# Antibody variants against a PemK/MazF family toxin

The target is a PemK/MazF family toxin from a type II toxin-antitoxin system of Alcaligenaceae. The antibody Fv studied here sits on a site made of a helical face, nearby loops and a short stretch of strand.

Target sequence: MSGRGSLVTVAFQGDLGKPRPALIIQSDLLAEMQSVIVCPITSDIRDTAFRVTIEPNPANGLQSLSQVMVDKIATLSRSKIGKTIGQLDSERMRAVERTLLWVVGIA

Starting Fv: VH: EVQLVQSGAEVKKPGSSVKVSCKASGYNFTPSLIHWVRQAPGQGLEWIGEILAEIGGAKYNQKFKDRATLTVDKSTSTAYMELSSLRSEDTAVYYCARSYLTDPYAKFDVWGQGTLVTVSS VL: DIQMTQSPSSVSASVGDRVTITCKASQSISDYLAWYQQKPGKSPKLLIYKANTLQSGVPSRFSDSGSGTDFTLTISSLQPEDFATYFCQQDLLIPFTFGGGTKVEIK

Co-folded model of the target and the binder:
Amino acid sequence: MSGRGSLVTVAFQGDLGKPRPALIIQSDLLAEMQSVIVCPITSDIRDTAFRVTIEPNPANGLQSLSQVMVDKIATLSRSKIGKTIGQLDSERMRAVERTLLWVVGIA
Amino acid sequence: EVQLVQSGAEVKKPGSSVKVSCKASGYNFTPSLIHWVRQAPGQGLEWIGEILAEIGGAKYNQKFKDRATLTVDKSTSTAYMELSSLRSEDTAVYYCARSYLTDPYAKFDVWGQGTLVTVSS
Amino acid sequence: DIQMTQSPSSVSASVGDRVTITCKASQSISDYLAWYQQKPGKSPKLLIYKANTLQSGVPSRFSDSGSGTDFTLTISSLQPEDFATYFCQQDLLIPFTFGGGTKVEIK
């Protein structure tokens, strides 16, 4: 199973089984849990404080300009996680982490 | 074209409050953070706090949290900083500055012109 | 809070001189360092972020070296418009903190 910072395909409820990308943000210390905490990724670009824009590149495996929707953080069964498509770079991960602290009310 | 324009200088008595405005133009205000930074005469820069315009959520330097209040009015693209219980050591130029929460570096790329607040008896 | 110690407090220099300004953080800040220039009566202007990246429009005579705790701003050939006060700033953790400033004066 892919760890924190991995981009994976996910079957979200309501998508009729069509996979879409998501970022794993769950601590690697929780790797044995039945569930995985992710942020969905979309190519429907919007200008908001809670989306982190990602340029596609070979390391992240994205096909187009995309955004991590930090305010749409979700917990999914591991059975909903498909293949690993890439890894997010450290600078983008910091942006996600900073945004998450605001979204969850910590700092 | 991107600008932060602040309200004018203020002279205040000890124990009173001051409210400084910072009006943004030339960019989309809503997804941005507005920071407040002050500079006492002949001194360095001191960060007071930040506010996220989209939700009006603020975070403060602990030194100021009991006296500073940050607010926004999205309809006028304006941020406000209110400082209460003023003392003479609060005499400073107060700046607003822009950043973005989703930038990995909290670099302040646009600054207001500054607002002098003088606290004297 | 992360303390930023800047030295020297002032330097007298001539046009064409090489000027170096140091900034030391009380703990590692990796590359989360910015430099600002401030002229009398004006607001600060961003010069460098990410410890070594020039802001758009900043002349290449400005550079930074270092990471972790020790950083150096260099002006390779001082110009008349460079006489100003310079501040470093850490942008790793709130409260964001600044060095005490270095005034570069004409000799």

Numbering is sequential along each chain. Antibody residues are marked VH or VL, and unmarked residues belong to the target. The site includes helical residues between E91 and W102, the D47 to F50 loop, strand residues R51 and V52, and the terminal I106 and A107.

All structures here are models, and each outcome is predicted from the modelled interface rather than measured. Every step mutates the parent sequence, meaning the best design so far, and is compared with it.

## Step 1: VH P104Q

VH P104, in CDR-H3, rests against E91 and R92 and has a backbone hydrogen bond to R94. What does glutamine do in its place?

Result: Predicted affinity falls sharply, and the parent sequence stays. The complex cannot be modelled reliably, so the new contacts are unknown. Proline's rigid ring may help shape the loop against the helix.

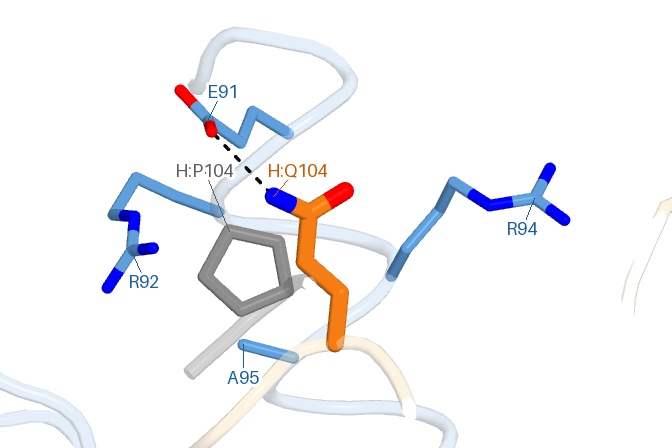
VH P104Q near E91, R92, R94 and A95, with the old side chain gray, the new one orange and target residues blue. Each close-up shows one of several predicted models, with close polar atoms joined by dashes; a bond that most other predictions lack is treated as absent in the text.

## Step 2: VH P104M

How does methionine, a nonpolar option, fare in place of the same proline beside E91, R92 and R94?

Result: It is predicted to be very harmful and is dropped. Again no dependable structure emerges. Polar and nonpolar replacements both suffer, which suggests that proline's geometry is what matters.

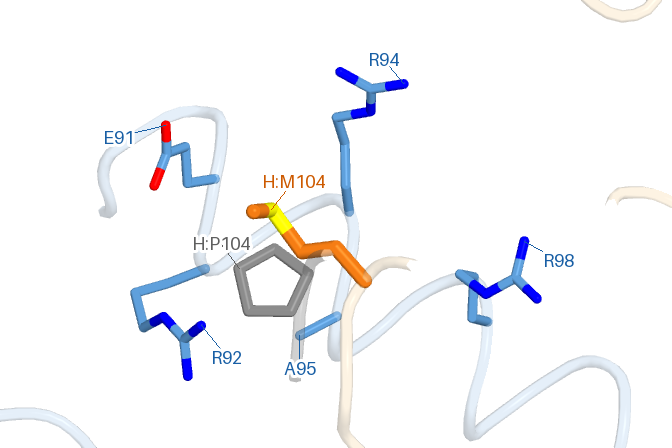
VH P104M beside target E91, R92, R94, A95 and R98.

## Step 3: VH T102S

VH T102, also in CDR-H3, lies against V52. What follows when serine removes its methyl group?

Result: Predicted affinity rises, and VH T102S joins the parent sequence. Serine only grazes R51, V52, R92, A95 and T99. Elsewhere, VL D31 no longer sits near the like-charged E91, although VH Y105 loses its hydrogen bond to E91 and VH E54 its packing against A49. A smaller residue may let the interface settle with less repulsion.

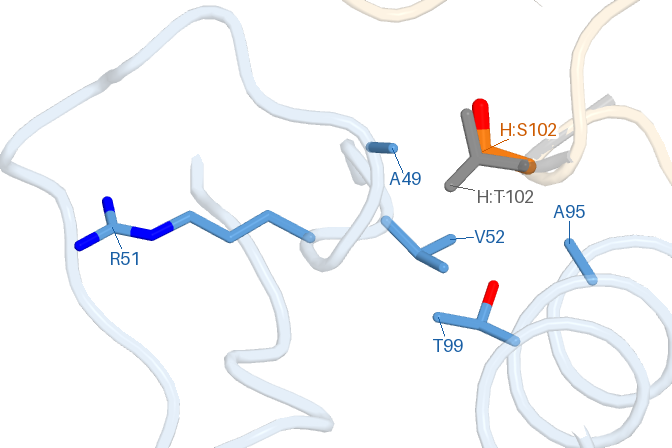
VH T102S among target A49, R51, V52, A95 and T99.

## Step 4: VH K59W and VL K50N

VH K59, in CDR-H2, contacts W102 and A107 and hydrogen-bonds to the I106 backbone. VL K50, in CDR-L2, forms a salt bridge with E91. What happens when both lysines change?

Result: The pair brings a steep fall in predicted affinity and is discarded. The model cannot place the antibody with confidence. Losing the lysines' polar contacts is a plausible cause, but their effects cannot be separated.

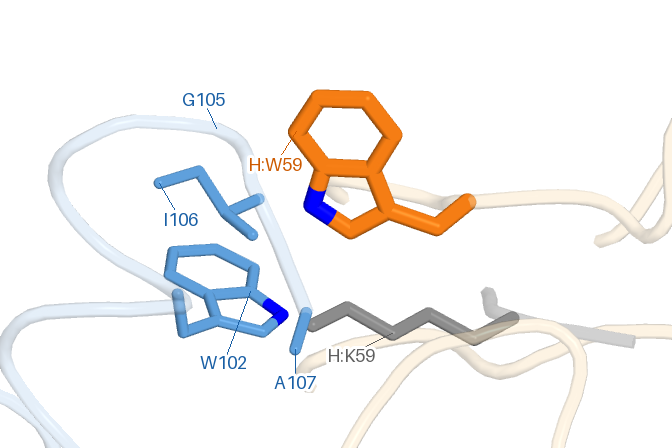
VH K59W with target W102, G105, I106 and A107.

## Step 5: VH S102L

VH S102 makes only glancing contact with the strand and helix. How does a larger, hydrophobic leucine compare?

Result: Leucine is predicted to be strongly harmful, so serine stays. There is no trustworthy structure to inspect, but the gap between strand and helix may suit a bulky nonpolar group poorly.

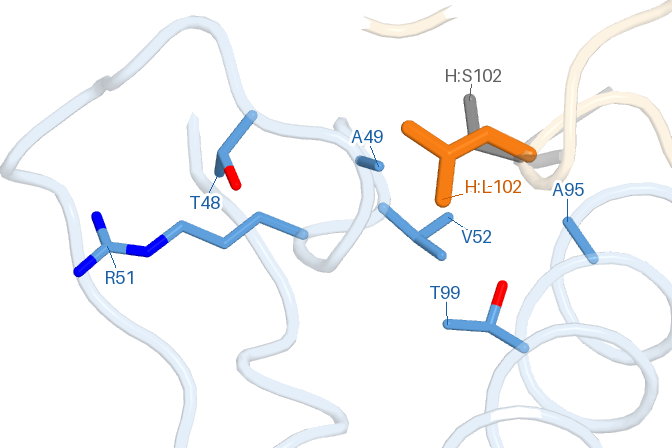
VH S102L among target T48, A49, R51, V52, A95 and T99.

## Step 6: VL L92D and VL P95V

In CDR-L3, VL L92 just brushes R94, and VL P95 has no consistent target contact. What do aspartate and valine do here?

Result: Predicted affinity rises, and both mutations are carried forward. Their own contacts hardly change, but neighbouring VL D91 gains salt bridges to R94 and R98, and VH P104 gains a backbone hydrogen bond to R98. VH L101 leaves T99. A more acidic, reshaped loop may complement the arginines better, though neither mutation can be credited alone.

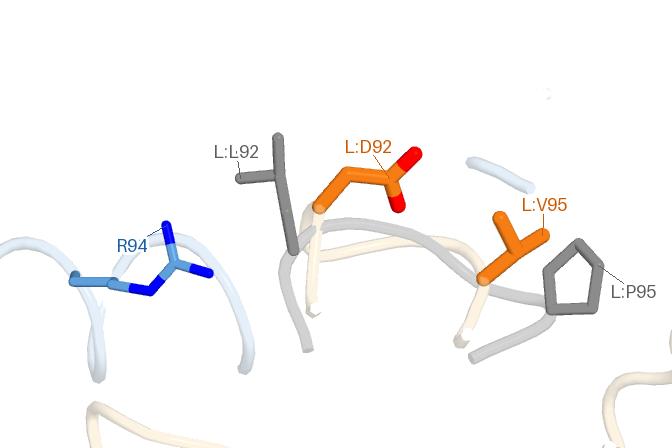
VL L92D and VL P95V with target R94.

## Step 7: VH P31T and VH L33F

In CDR-H1, VH P31 sits against D47 and T48, while VH L33 meets W102. How do threonine and phenylalanine compare?

Result: Together they are predicted to be very harmful, and neither is kept. Both retain their partners, and CDR-H3 gains some packing. However, the hydrogen bonds from VH K59 to I106 and VH P104 to R98 disappear, as does the contact of VL I94 with A107. The pair may shift how the whole antibody sits.

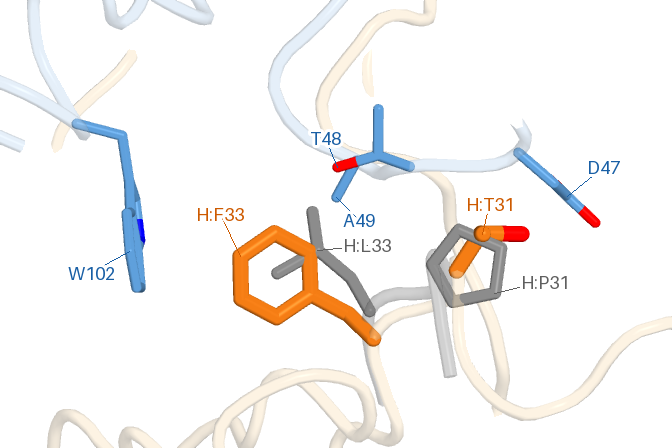
VH P31T and VH L33F with target D47, T48, A49 and W102.

## Step 8: VH S102I and VL I94L

VH S102 lightly touches R51, R92, A95 and T99, and VL I94, in CDR-L3, leans on A107. What comes of placing isoleucine at the first position and leucine at the second?

Result: Predicted affinity falls, leaving the parent sequence unchanged. VH I102 presses against V52 and VL L94 still meets A107, but VH K59 loses its hydrogen bond to I106. Nonpolar contact with V52 seems to offer little.

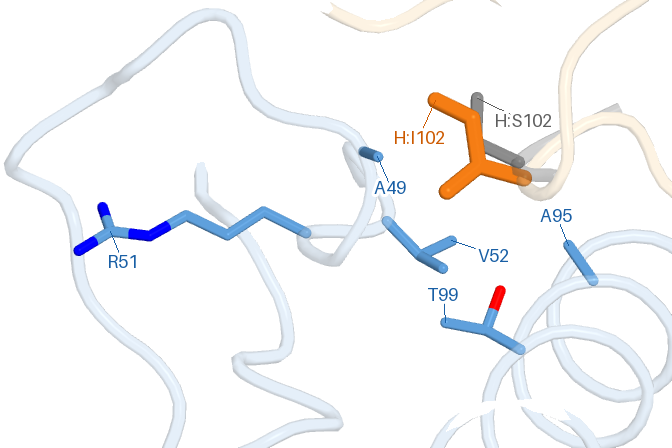
VH S102I among target A49, R51, V52, A95 and T99.

## Step 9: VH E54L

VH E54, in CDR-H2, hydrogen-bonds to T48 and the A49 backbone while lying against T48 and F50. What is the effect of leucine?

Result: The mutation is predicted to be harmful and is set aside. Only the F50 contact remains. Leucine's side chain cannot form hydrogen bonds, which probably accounts for the loss.

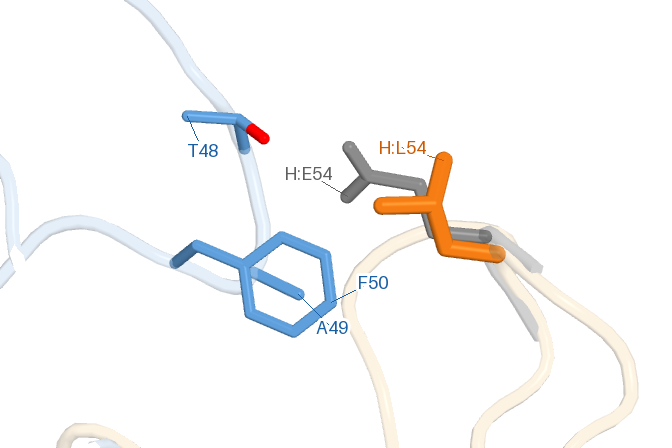
VH E54L beside target T48, A49 and F50.

## Step 10: VH E54Y and VH D103G

VH E54 bonds to T48 and A49, and VH D103, in CDR-H3, has a backbone hydrogen bond to R98. What if they become tyrosine and glycine?

Result: Predicted affinity falls a long way, and the pair is dropped. Tyrosine covers T48, A49 and F50 without hydrogen bonds, while glycine merely skims R92 and A95. VH P104 also loses its backbone bonds to R94 and R98, perhaps because glycine loosens the loop. Either mutation could contribute.

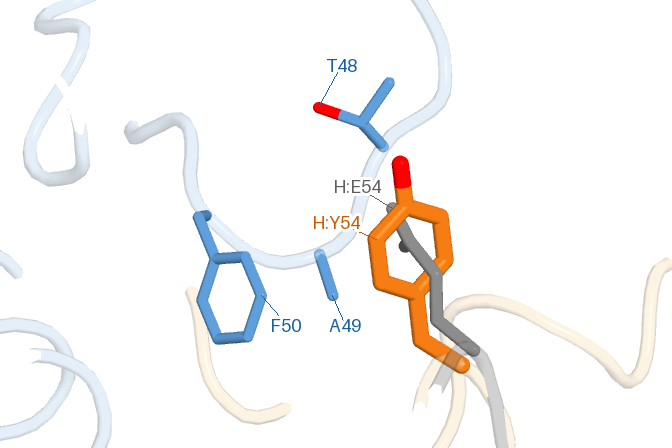
VH E54Y beside target T48, A49 and F50.

## Step 11: VH P104F and VL K50N

VH P104 now contacts E91, R92 and A95, with backbone bonds to R94 and R98. VL K50 pairs with E91. How do phenylalanine and asparagine fare?

Result: This combination is predicted to be harmful and is not retained. Phenylalanine lies against E91, R94 and A95, keeping the bond to R94 but not R98. Asparagine replaces the E91 salt bridge with a hydrogen bond. Weaker charge pairing, the loss of proline's rigidity, or both may be responsible.

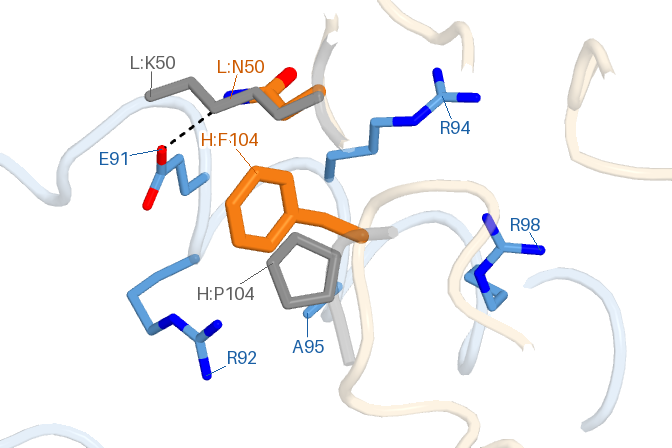
VH P104F and VL K50N with target E91, R92, R94, A95 and R98.

## Step 12: VH E54W and VH A58M

VH E54 hydrogen-bonds to T48 and A49, while VH A58, also in CDR-H2, scarcely reaches W102. What do larger side chains do at both positions?

Result: A large fall in predicted affinity leaves the parent sequence in place. Tryptophan contacts T48, A49 and F50 without glutamate's hydrogen bonds, and methionine still scarcely reaches W102. VH P31 loses contact with D47 and T48, so the added bulk may displace its neighbours.

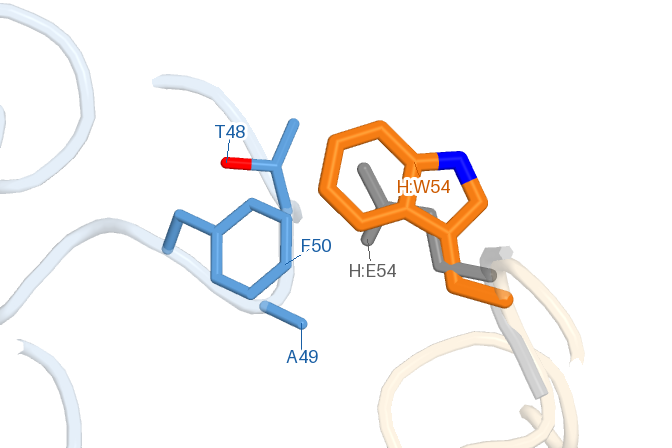
VH E54W beside target T48, A49 and F50.

## Step 13: VH A106V and VL Y32V

VH A106, in CDR-H3, grazes R98, and VL Y32, in CDR-L1, rests on R94. What happens with valine at both?

Result: The pair is predicted to be harmless but brings no clear gain, so it is not adopted. VH V106 packs against R98, while VL V32 and now VH Y105 touch R94. The added packing may offset the loss of the aromatic ring.

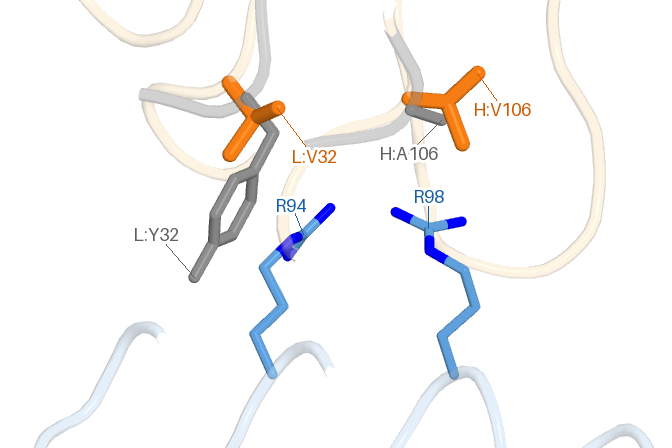
VL Y32V and VH A106V with target R94 and R98.

## Step 14: VH S102N and VL I94L

VH S102 sits loosely by R51 and the helix, and VL I94 touches A107. How does asparagine at the first position combine with leucine at the second?

Result: Predicted affinity rises, and both enter the parent sequence. Asparagine hydrogen-bonds to the backbone of T48 and R51, and leucine reaches I106 as well as A107. Around W102, VH E50 trades packing for a hydrogen bond, VH I55 gains contact and VH L33 loses it.

Step 8 has the same parent sequence and VL mutation, so asparagine is favored over isoleucine at VH 102, probably for its hydrogen bonds. The separate contribution of VL I94L is unknown.

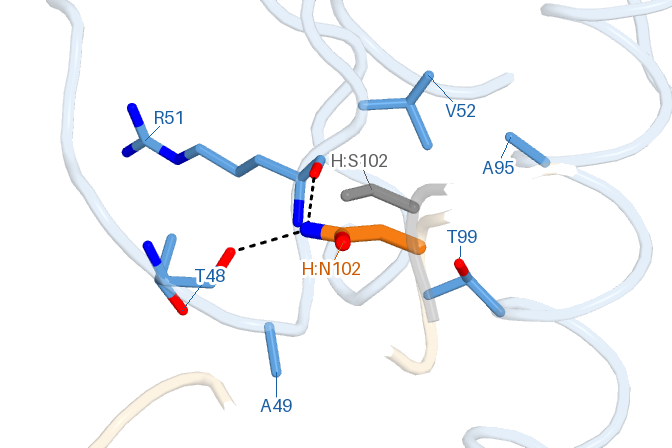
VH S102N among target T48, A49, R51, V52, A95 and T99.

## Step 15: VH E50M and VH L52M

In CDR-H2, VH E50 hydrogen-bonds to W102, and VH L52 nestles against A49, F50 and W102. What does methionine do at each?

Result: Predicted affinity falls, and neither is kept. VH M52 retains leucine's partners, but VH M50 touches W102 without a hydrogen bond. VH I55 loses W102 and VL L93 loses R98, although VL D91 gains a salt bridge to R98. The missing bond to tryptophan is one possible cause.

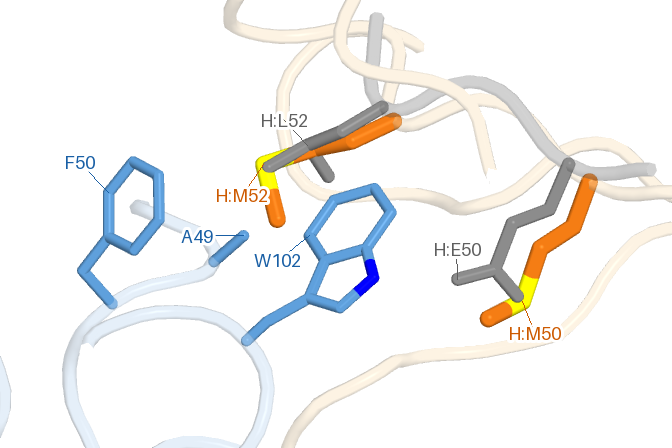
VH L52M and VH E50M with target A49, F50 and W102.

## Step 16: VH E54T

VH E54 still bonds to T48 and the A49 backbone and contacts F50. How does a shorter polar residue, threonine, compare?

Result: Threonine is predicted to be harmful, so glutamate stays. The new side chain only brushes A49 and F50. Together with the other replacements here, this suggests that both reach and hydrogen bonding matter.

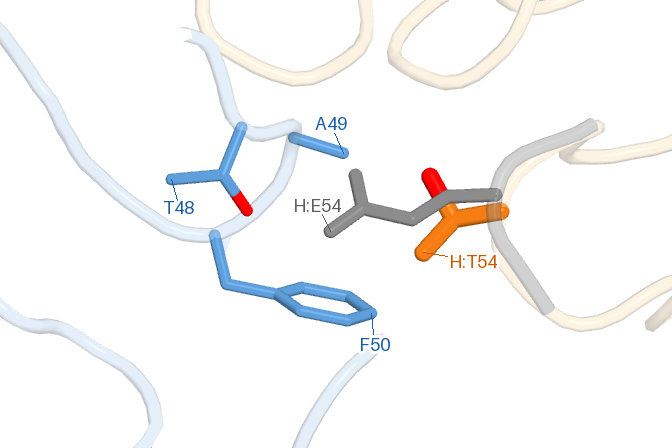
VH E54T beside target T48, A49 and F50.

## The best design of the series

The variant from step 14 ranks highest, with predicted affinity far above the start and a confidently modelled interface. Relative to the start, it carries VH T102N, VL L92D, VL I94L and VL P95V.

Final Fv: VH: EVQLVQSGAEVKKPGSSVKVSCKASGYNFTPSLIHWVRQAPGQGLEWIGEILAEIGGAKYNQKFKDRATLTVDKSTSTAYMELSSLRSEDTAVYYCARSYLNDPYAKFDVWGQGTLVTVSS VL: DIQMTQSPSSVSASVGDRVTITCKASQSISDYLAWYQQKPGKSPKLLIYKANTLQSGVPSRFSDSGSGTDFTLTISSLQPEDFATYFCQQDDLLVFTFGGGTKVEIK

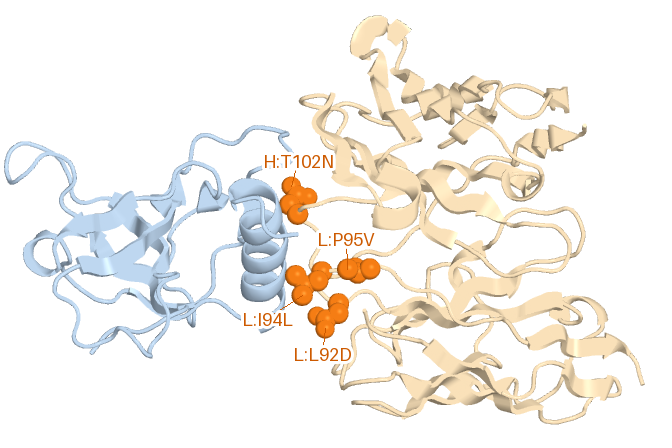
The whole final complex, with the target pale blue, the antibody pale orange and side chains that differ from the start as orange spheres.

## What this target wants from a binder

Along the helix, the predictions favor backbone hydrogen bonds from CDR-H3 to R94 and R98, with proline at VH 104. They also favor complementary charges: lysine at VL 50 opposite E91, and an acidic CDR-L3 in which VL D91 pairs with R94.

At the loop and strand, the models prefer polar side chains of suitable length: glutamate at VH 54 for T48 and A49, and asparagine at VH 102 for the T48 and R51 backbone. Aliphatic residues cover the nonpolar patches, with VH L52 and VH I55 on F50 and W102, and VL L94 on I106 and A107. VH E50 adds a hydrogen bond to W102, and VH K59 lies across W102 and A107.

The predictions disfavor replacing VH P104, placing bulky nonpolar residues at VH 102, and trading hydrogen bonds or salt bridges for extra packing, especially at VH 54.